# Side-chain changes in a minibinder against a Nocardioides DUF1949 protein

The starting design was an 88-residue helical minibinder, modelled with its third helix lying across strands and an adjoining loop of the target, a DUF1949 domain-containing protein from Nocardioides.

Target sequence: MRAALEAAGTRERRLLREVGLEVEHAEAGRVEGELRSRGVELLDVQWGASVHLVLGVAPSDDAATRALLAEVTAGAAEPVALGERWVDVGGVAGA

Starting design: SAVAELIGEILAFLEFKRWFRENYPEVFRRWLRRRRGEEEEGEGLSEEERRVLWSFRFDRAKYARRAERLIEEEGSEELRRLLEEIQA

A model of the two together, with the target as the first chain:
């Protein structure tokens, strides 16, 4: 059992949906902080003309996460599907 | 109209996509590989390249979503064709 798990991969991997959220600079710290405190995985933060947050969302959490986004942004959120990726448990290192 | 306004925005995005592909061909090719599951995260992109890539990804997803919604609501054949170009 243990050897088979190690041969198949030494780390647990899970499918995450990449969800993008555009926020204003003034709101970015608050939104990021609330999402992290609620257990939402942030895969990346891009600072440009506005701030783009990239969330990693398990398929089973999709509806709950979208409801949370609406709550945190007072209904202003327009989340967009950016793709999917397999990630190690505990998030993604780097960009 | 809402459809006409969105068509204009999509045409502008498609020009950006063409420019991106022509001016950052390596970044575009890496993005295509990632879509095929051959992911190369965080390798060797400058900050400018990373910003351009994410701007492209965000706008692509945004205009695809808006096109899909308006196609469902109003049934535009032109938006259906443009959606295919966005997603190509």
């Amino acid at each position: 059992m243990r050897a088979a798990l190690e041969a198949a991969g030494t780390r647990e991997r899970r499918l995450l949906r990449e969800v993008g959220l555009e926020v204003e600079h003034a709101e970015a710290g608050r939104v990021e902080g609330e999402l992290r405190s609620r257990g939402v995985e942030l895969l990346d933060v891009q600072w440009g003309a506005s701030v783009h947050l990239v969330l990693g969302v398990a398929p089973s959490d999709d509806a709950a996460t979208r409801a949370l986004l609406a709550e945190v942004t007072a209904g202003a959120a327009e989340p967009v599907a950016l793709g999917e990726r397999w990630v190690d448990v505990g998030g993604v290192a780097g960009a | 109209s809402a459809v006409a306004e969105l068509i204009g925005e999509i045409l502008a995005f498609l020009e950006f996509k063409r420019w991106f592909r022509e001016n950052y061909p390596e970044v575009f090719r890496r993005w295509l590989r990632r879509r095929r599951g051959e992911e190369e995260e965080g390798e060797g992109l400058s900050e400018e390249e990373r910003r351009v890539l994410w701007s492209f990804r965000f706008d692509r997803a945004k205009y695809a979503r808006r096109a899909e919604r308006l196609i469902e609501e109003e049934g535009s054949e032109e938006l259906r064709r443009l959606l295919e170009e966005i997603q190509a």

At the centre, binder Trp54, Phe58 and Ala61 covered a largely nonpolar target patch that included Gly20, Val54, Val80 and Leu82. Salt bridges flanked it, joining binder Arg34 and Arg57 to target Glu18, and binder Arg65 and Arg66 to target Glu78.

All structures and effects described here came from computation, and none was measured experimentally. Each trial changed the best design so far, called the parent.

## Trial 1: Phe58Tyr

Phe58Tyr left predicted binding about the same. Tyrosine added a hydrogen bond to the backbone of target Glu78 and reached Leu21 and Glu22, but lost contact with Leu82. These gains and losses may have cancelled, and the change was not kept.

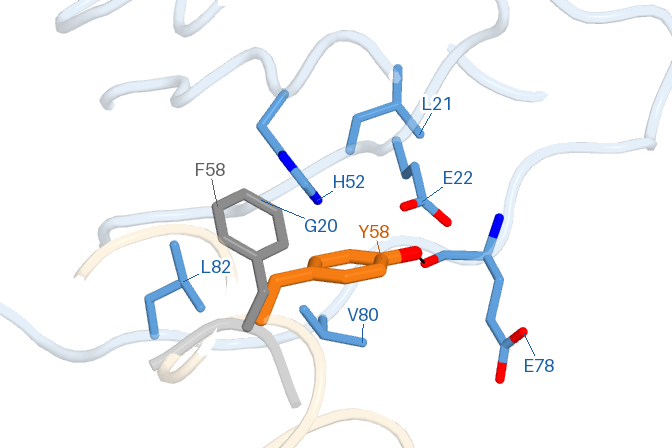
Phe58Tyr, with the old side chain gray, the new one orange and target residues, including Gly20, Glu78 and Leu82, blue. The close-ups each come from a single predicted structure, whose polar contacts are dashed; the text counts only contacts that most of the models share.

## Trial 2: Arg34Met and Lys62Asn

With Arg34Met and Lys62Asn, the design was predicted to bind more weakly. In the parent, Arg34 on the second helix paired with target Glu18, while Lys62 only grazed target Val80. Losing the salt bridge was a plausible cause, but the variant could not be placed reliably and neither change was tested alone.

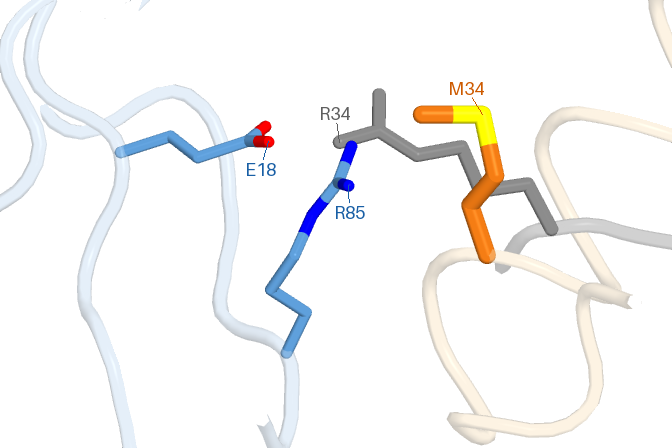
Arg34Met, shown with target Glu18 and Arg85.

## Trial 3: Arg50Ser

Arg50Ser made no appreciable difference to predicted binding. Neither side chain, early in the binder's third helix, held a steady contact with the target, which fitted the outcome. The starting design remained the parent.

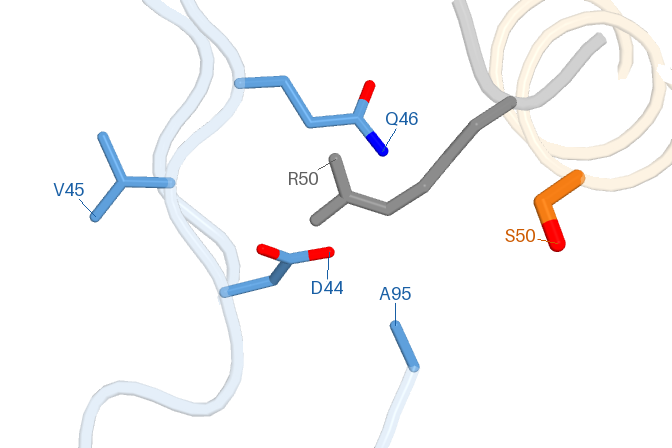
Arg50Ser, shown with target Asp44, Val45 and Gln46.

## Trial 4: Glu39Asp, Arg50Ala and Lys62Val

Combining Glu39Asp, Arg50Ala and Lys62Val gave a design predicted to bind more weakly. Binder Glu39, in a loop, and Arg50 had made no lasting target contact, and Lys62 had only brushed target Val80. No dependable pose emerged for the variant, and the old contacts did not explain the loss.

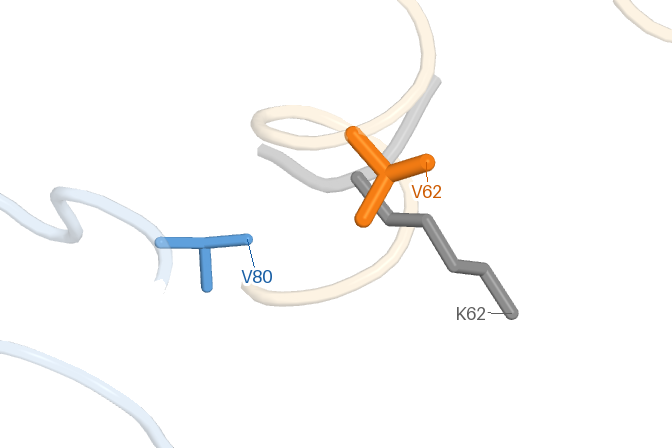
Lys62Val, shown with target Val80.

## Trial 5: Arg65Gln

The Arg65Gln variant was predicted to bind more tightly and became the parent. Position 65 gave up its salt bridge with target Glu78, instead hydrogen bonding to the backbone of target Pro79 and resting against Val80. Because binder Arg66 already paired with Glu78, a neutral amide able to engage the loop backbone may have been more useful than another positive charge.

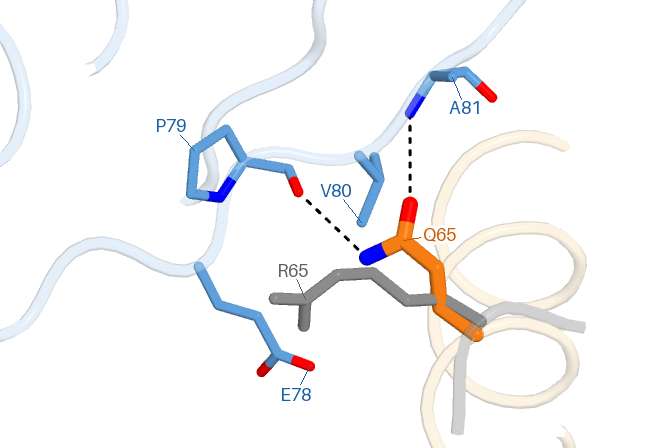
Arg65Gln beside target Glu78, Pro79 and Val80.

## Trial 6: Arg50Gln and Phe58Tyr

Together, Arg50Gln and Phe58Tyr weakened predicted binding. In the new parent, Arg50 formed a salt bridge with target Asp44, whereas glutamine scarcely reached target Gln46. The ring at binder position 58 gained target Glu22 but lost Leu21, His52, Val54 and Leu82. Either the missing charge pair or the reduced packing could have been responsible.

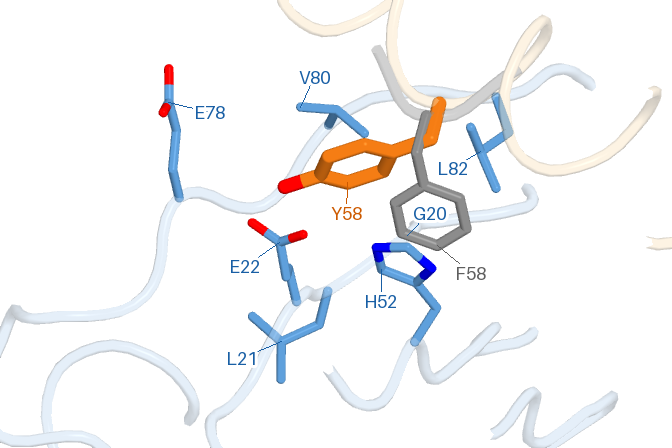
Phe58Tyr among target Gly20, Glu22, His52 and Val80.

## Trial 7: Arg50Gln and Trp54Leu

A design carrying Arg50Gln and Trp54Leu was predicted to bind far more tightly, and both changes were kept. The salt bridge to target Asp44 was again lost. Leucine retained contact with target Gln46 and Val54 while releasing Asp44 and Leu82, and binder Phe58 now reached target Glu22. The smaller nonpolar side chain may have let the helix settle better on the strands, although its effect was not isolated.

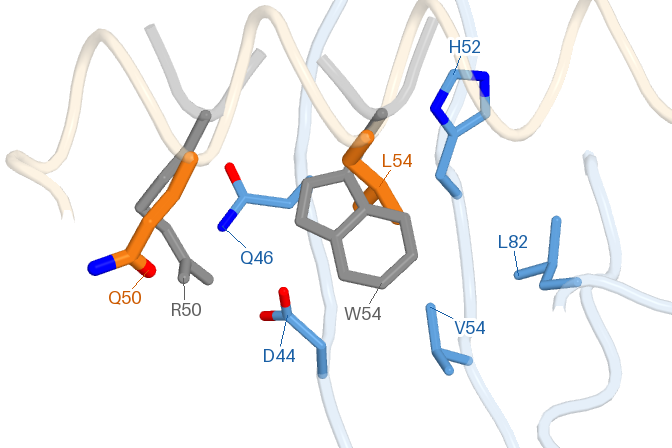
Trp54Leu and Arg50Gln, with target Asp44, Gln46 and Val54.

## Trial 8: Leu11Arg, Phe58Tyr and Glu68Arg

Leu11Arg, Phe58Tyr and Glu68Arg yielded a design predicted to bind more tightly, which became the parent. Binder positions 11 and 68 had no steady target contact before or after. Tyr58 exchanged packing against target Val54 and Leu82 for a hydrogen bond to the Glu78 backbone.

Elsewhere, binder Gln50 and Arg51 engaged target Gln46, and binder Arg34 no longer sat near the like charge of target Arg85. Less favorably, target Glu22 lost a salt bridge with binder Lys62 and gained binder Asp59 as a neighbor. Tyrosine had brought no gain in earlier designs, so the improvement could be assigned only to the combination.

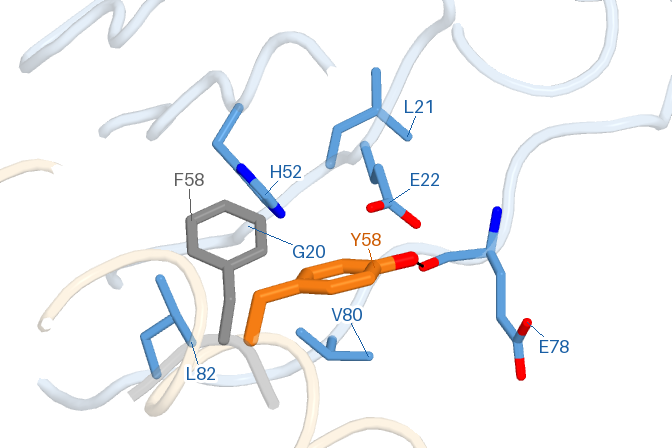
Phe58Tyr, with target Glu22, His52, Glu78 and Val80.

## Trial 9: Gln50Thr

After Gln50Thr, the design was predicted to bind about as tightly as the parent. Threonine packed against target Gln46 where glutamine had made a hydrogen bond, suggesting that this bond mattered little. Glutamine was retained.

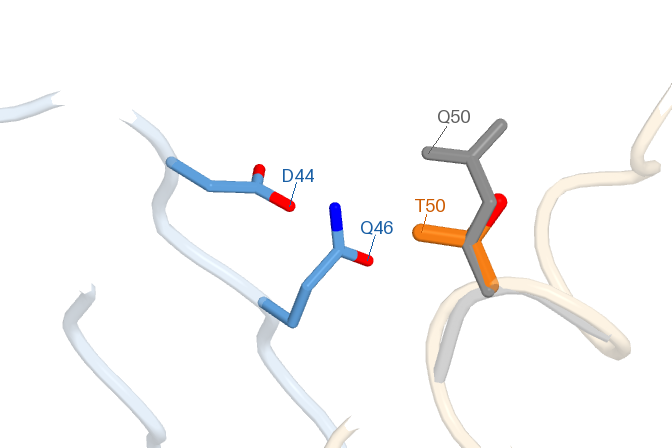
Gln50Thr near target Asp44 and Gln46.

## Trial 10: Arg57Tyr and Tyr58Phe

Arg57Tyr with the reversion Tyr58Phe produced far weaker predicted binding. Binder Tyr57 preserved the contacts with target Leu82 but replaced the salt bridge to Glu18 with a hydrogen bond. Binder Phe58 lost target Val80 and the bond to the Glu78 backbone. Weakening polar anchors on both sides of the patch may explain the size of the loss.

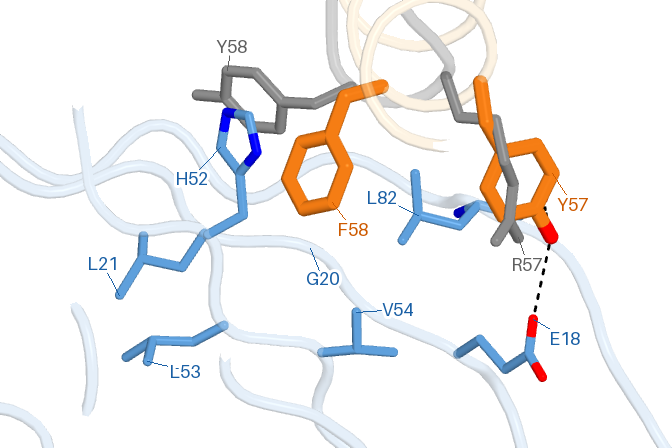
Tyr58Phe and Arg57Tyr, with target Glu18, His52 and Leu82.

## Trial 11: Tyr58Leu and Arg66His

The variant with Tyr58Leu and Arg66His was predicted to bind far more weakly. Leucine covered less of the target, missing Leu21, Glu22 and Val80, and had no hydroxyl for the Glu78 backbone. Histidine hydrogen bonded to target Glu78 in place of the salt bridge, and binder Gln65 lost its bond to target Pro79. Both changes plausibly loosened the hold on this loop.

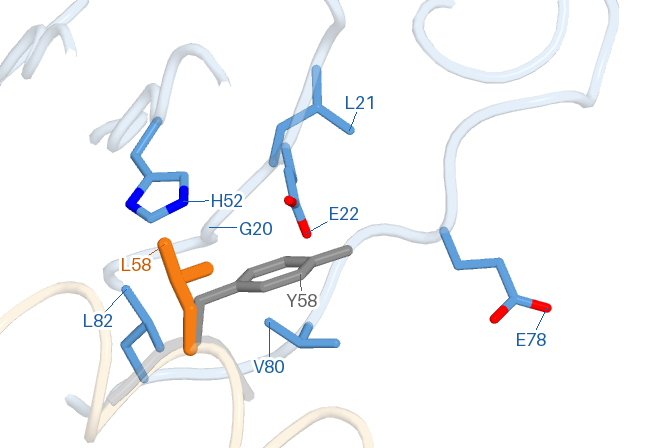
Tyr58Leu, with target Gly20, His52 and Leu82.

## Trial 12: Tyr58Trp and Arg66Lys

Tyr58Trp and Arg66Lys lowered the predicted affinity. Tryptophan still packed broadly on the target strands, but without the Val80 contact or the bond to the Glu78 backbone. Lysine hardly reached target Glu78, suggesting that positive charge alone could not replace arginine's longer, forked side chain. Binder Gln50 and Arg51 also let go of target Gln46.

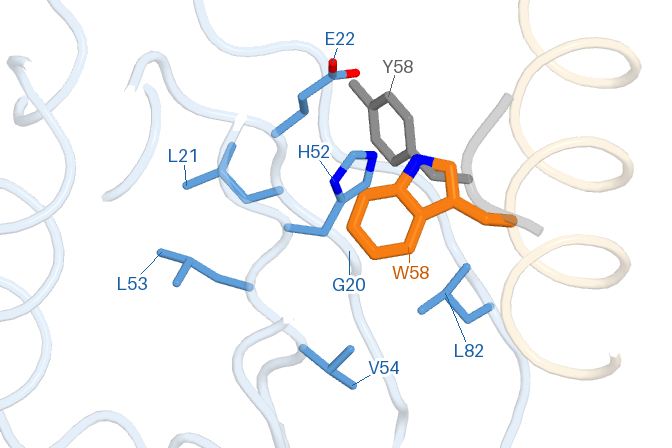
Tyr58Trp among target Gly20, Glu22, His52 and Leu53.

## Trial 13: Tyr58Asp, Gln65Phe and Arg66Leu

With Tyr58Asp, Gln65Phe and Arg66Leu, the design was predicted to bind far more weakly. It adopted a different pose, in which binder Phe65 occupied the patch vacated by Tyr58, while Asp58 and Leu66 only skimmed the target. The shift suggested that this patch favored an aromatic ring, but that filling it could not offset the lost polar contacts with the target loop.

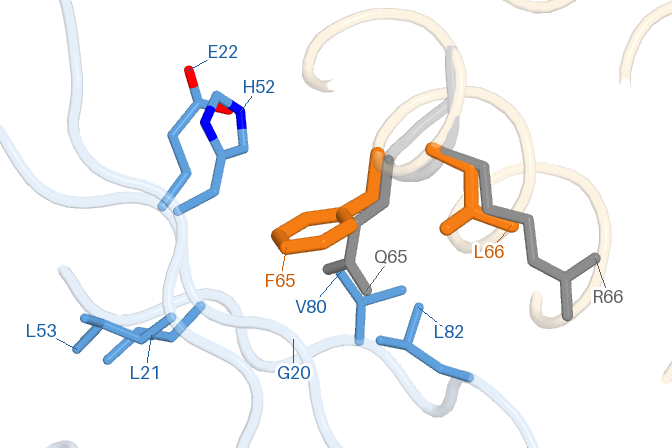
Gln65Phe and Arg66Leu, with the old binder laid onto the new pose beside target Gly20, His52, Val80 and Leu82.

## Trial 14: Gln50Lys and Arg66Lys

Pairing Gln50Lys with Arg66Lys gave weaker predicted binding. The hydrogen bond to target Gln46 and the salt bridge to target Glu78 both dwindled to marginal contacts, and binder Gln65 lost its bond to target Pro79. Since position 50 had tolerated other substitutions, the loss of Arg66 was the likelier cause, though an unproven one.

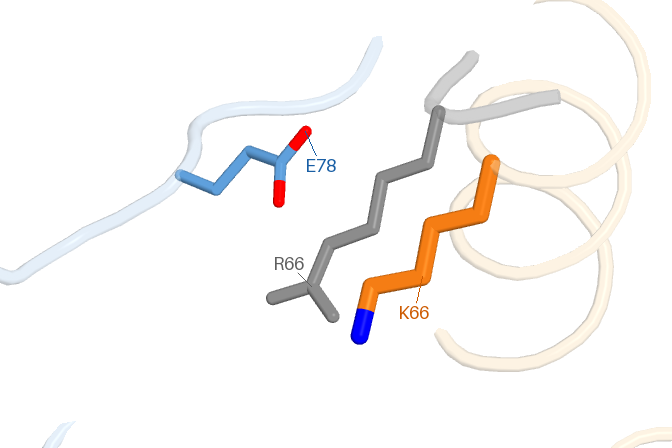
Arg66Lys beside target Glu78.

## Trial 15: Arg51Glu, Tyr58Ala and Ala61Leu

Arg51Glu, Tyr58Ala and Ala61Leu together sharply reduced predicted affinity, and no reliable pose was found. Alanine removed the binder's central ring, leucine added bulk where Ala61 had met target Val80, and glutamate reversed a charge beside target Gln46. Any of these could have disrupted the fit.

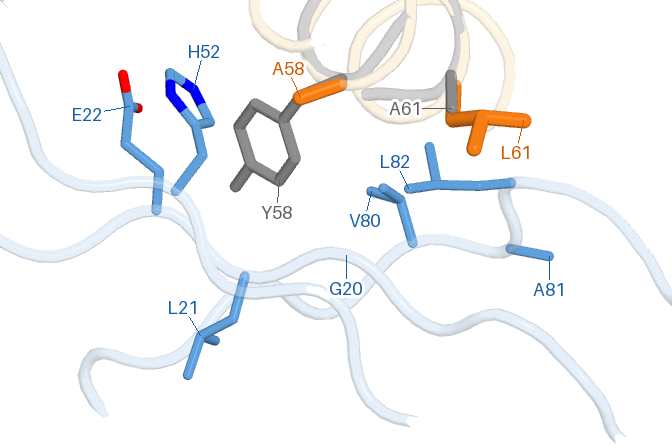
Tyr58Ala and Ala61Leu, with the variant laid onto the parent's pose near target Gly20, His52 and Val80.

## Trial 16: Ser55Asp

The Ser55Asp design was predicted to bind more weakly. Aspartate formed a hydrogen bond with target His52, which serine had only grazed, so the contacts did not account for the result. One possibility was the cost of stripping water from a carboxylate near an already acidic target surface.

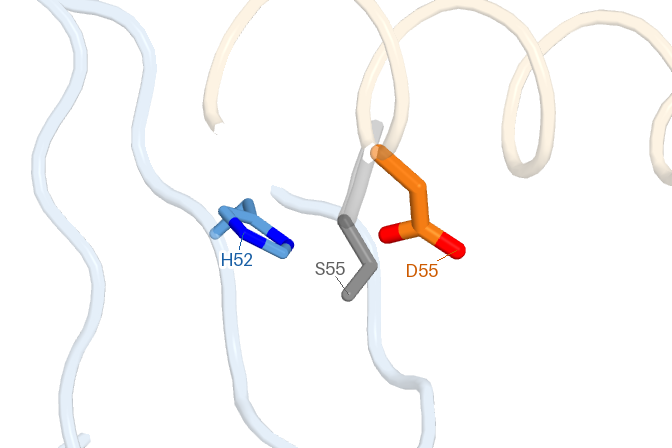
Ser55Asp beside target His52.

## Trial 17: Lys62Gln and Arg66Asn

Lys62Gln and Arg66Asn left the design predicted to bind far more weakly. Both original side chains had contacted target Glu78, whereas glutamine lay against target Val80 and asparagine found no steady partner. Binder Gln65 picked up a hydrogen bond to Glu78, but binder Arg57 lost its bond to the backbone of target Leu82. Neutral amides appeared to be poor substitutes for the positive charges facing this glutamate.

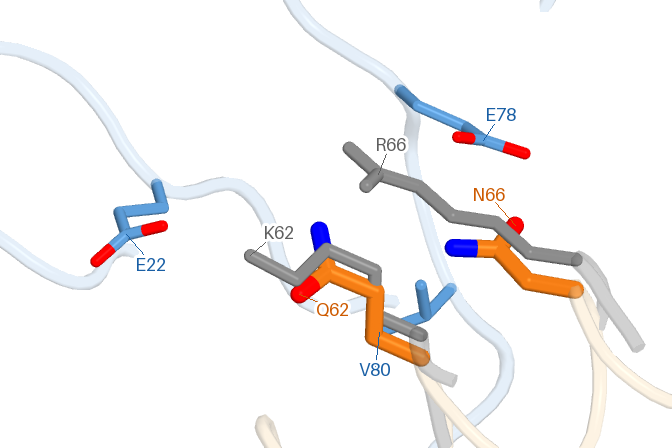
Lys62Gln and Arg66Asn, with target Glu22, Glu78 and Val80.

## Trial 18: Tyr58Arg

On its own, Tyr58Arg made predicted binding far weaker, and the variant could not be positioned with confidence. Tyrosine had spread over target Gly20, Leu21, Glu22, His52 and Val80. A flexible, charged side chain probably could not replace a flat ring over the space left open by glycine, even with acidic residues nearby.

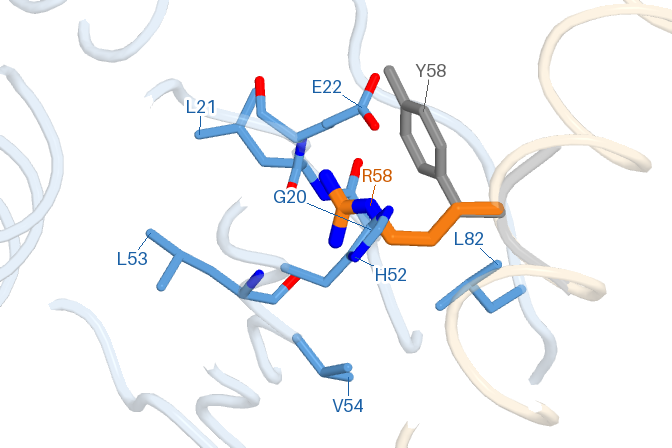
Tyr58Arg, with the variant laid onto the parent's pose near target Gly20, Glu22 and His52.

## The best design and what the predictions favored

The best design came from trial 8 and was predicted to bind far more tightly than the start, with a confidently modelled interface. It carried Leu11Arg, Arg50Gln, Trp54Leu, Phe58Tyr, Arg65Gln and Glu68Arg.

Final design: SAVAELIGEIRAFLEFKRWFRENYPEVFRRWLRRRRGEEEEGEGLSEEEQRVLLSFRYDRAKYAQRARRLIEEEGSEELRRLLEEIQA

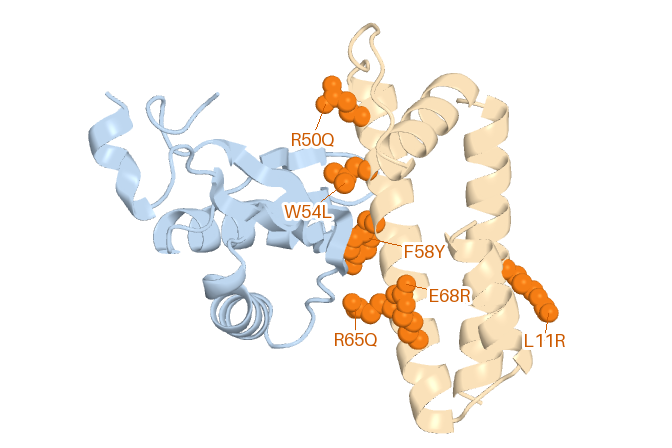
The final complex, with the target pale blue, the binder pale orange and side chains that differ from the start as orange spheres.

The predictions favored a helix presenting a nonpolar centre between positive anchors. Binder position 58 called for an aromatic ring over target Gly20, His52 and Val80, with tyrosine also bonding to the Glu78 backbone, although its advantage over phenylalanine was never shown in isolation. Binder Leu54 and Ala61 completed the packing. On either side, binder Arg57 and Arg66 paired with target Glu18 and Glu78, respectively, while glutamine at position 65 suited the backbone of target Pro79. Position 50 was comparatively tolerant.

The predictions disfavored arginine at binder position 58 and aspartate at 55. Designs with a small, aliphatic or larger aromatic residue at 58, or without Arg57, Lys62 or Arg66, also fared worse, though always alongside other changes. Preserving the central ring and its flanking salt bridges appeared to matter more than adding another hydrogen bond.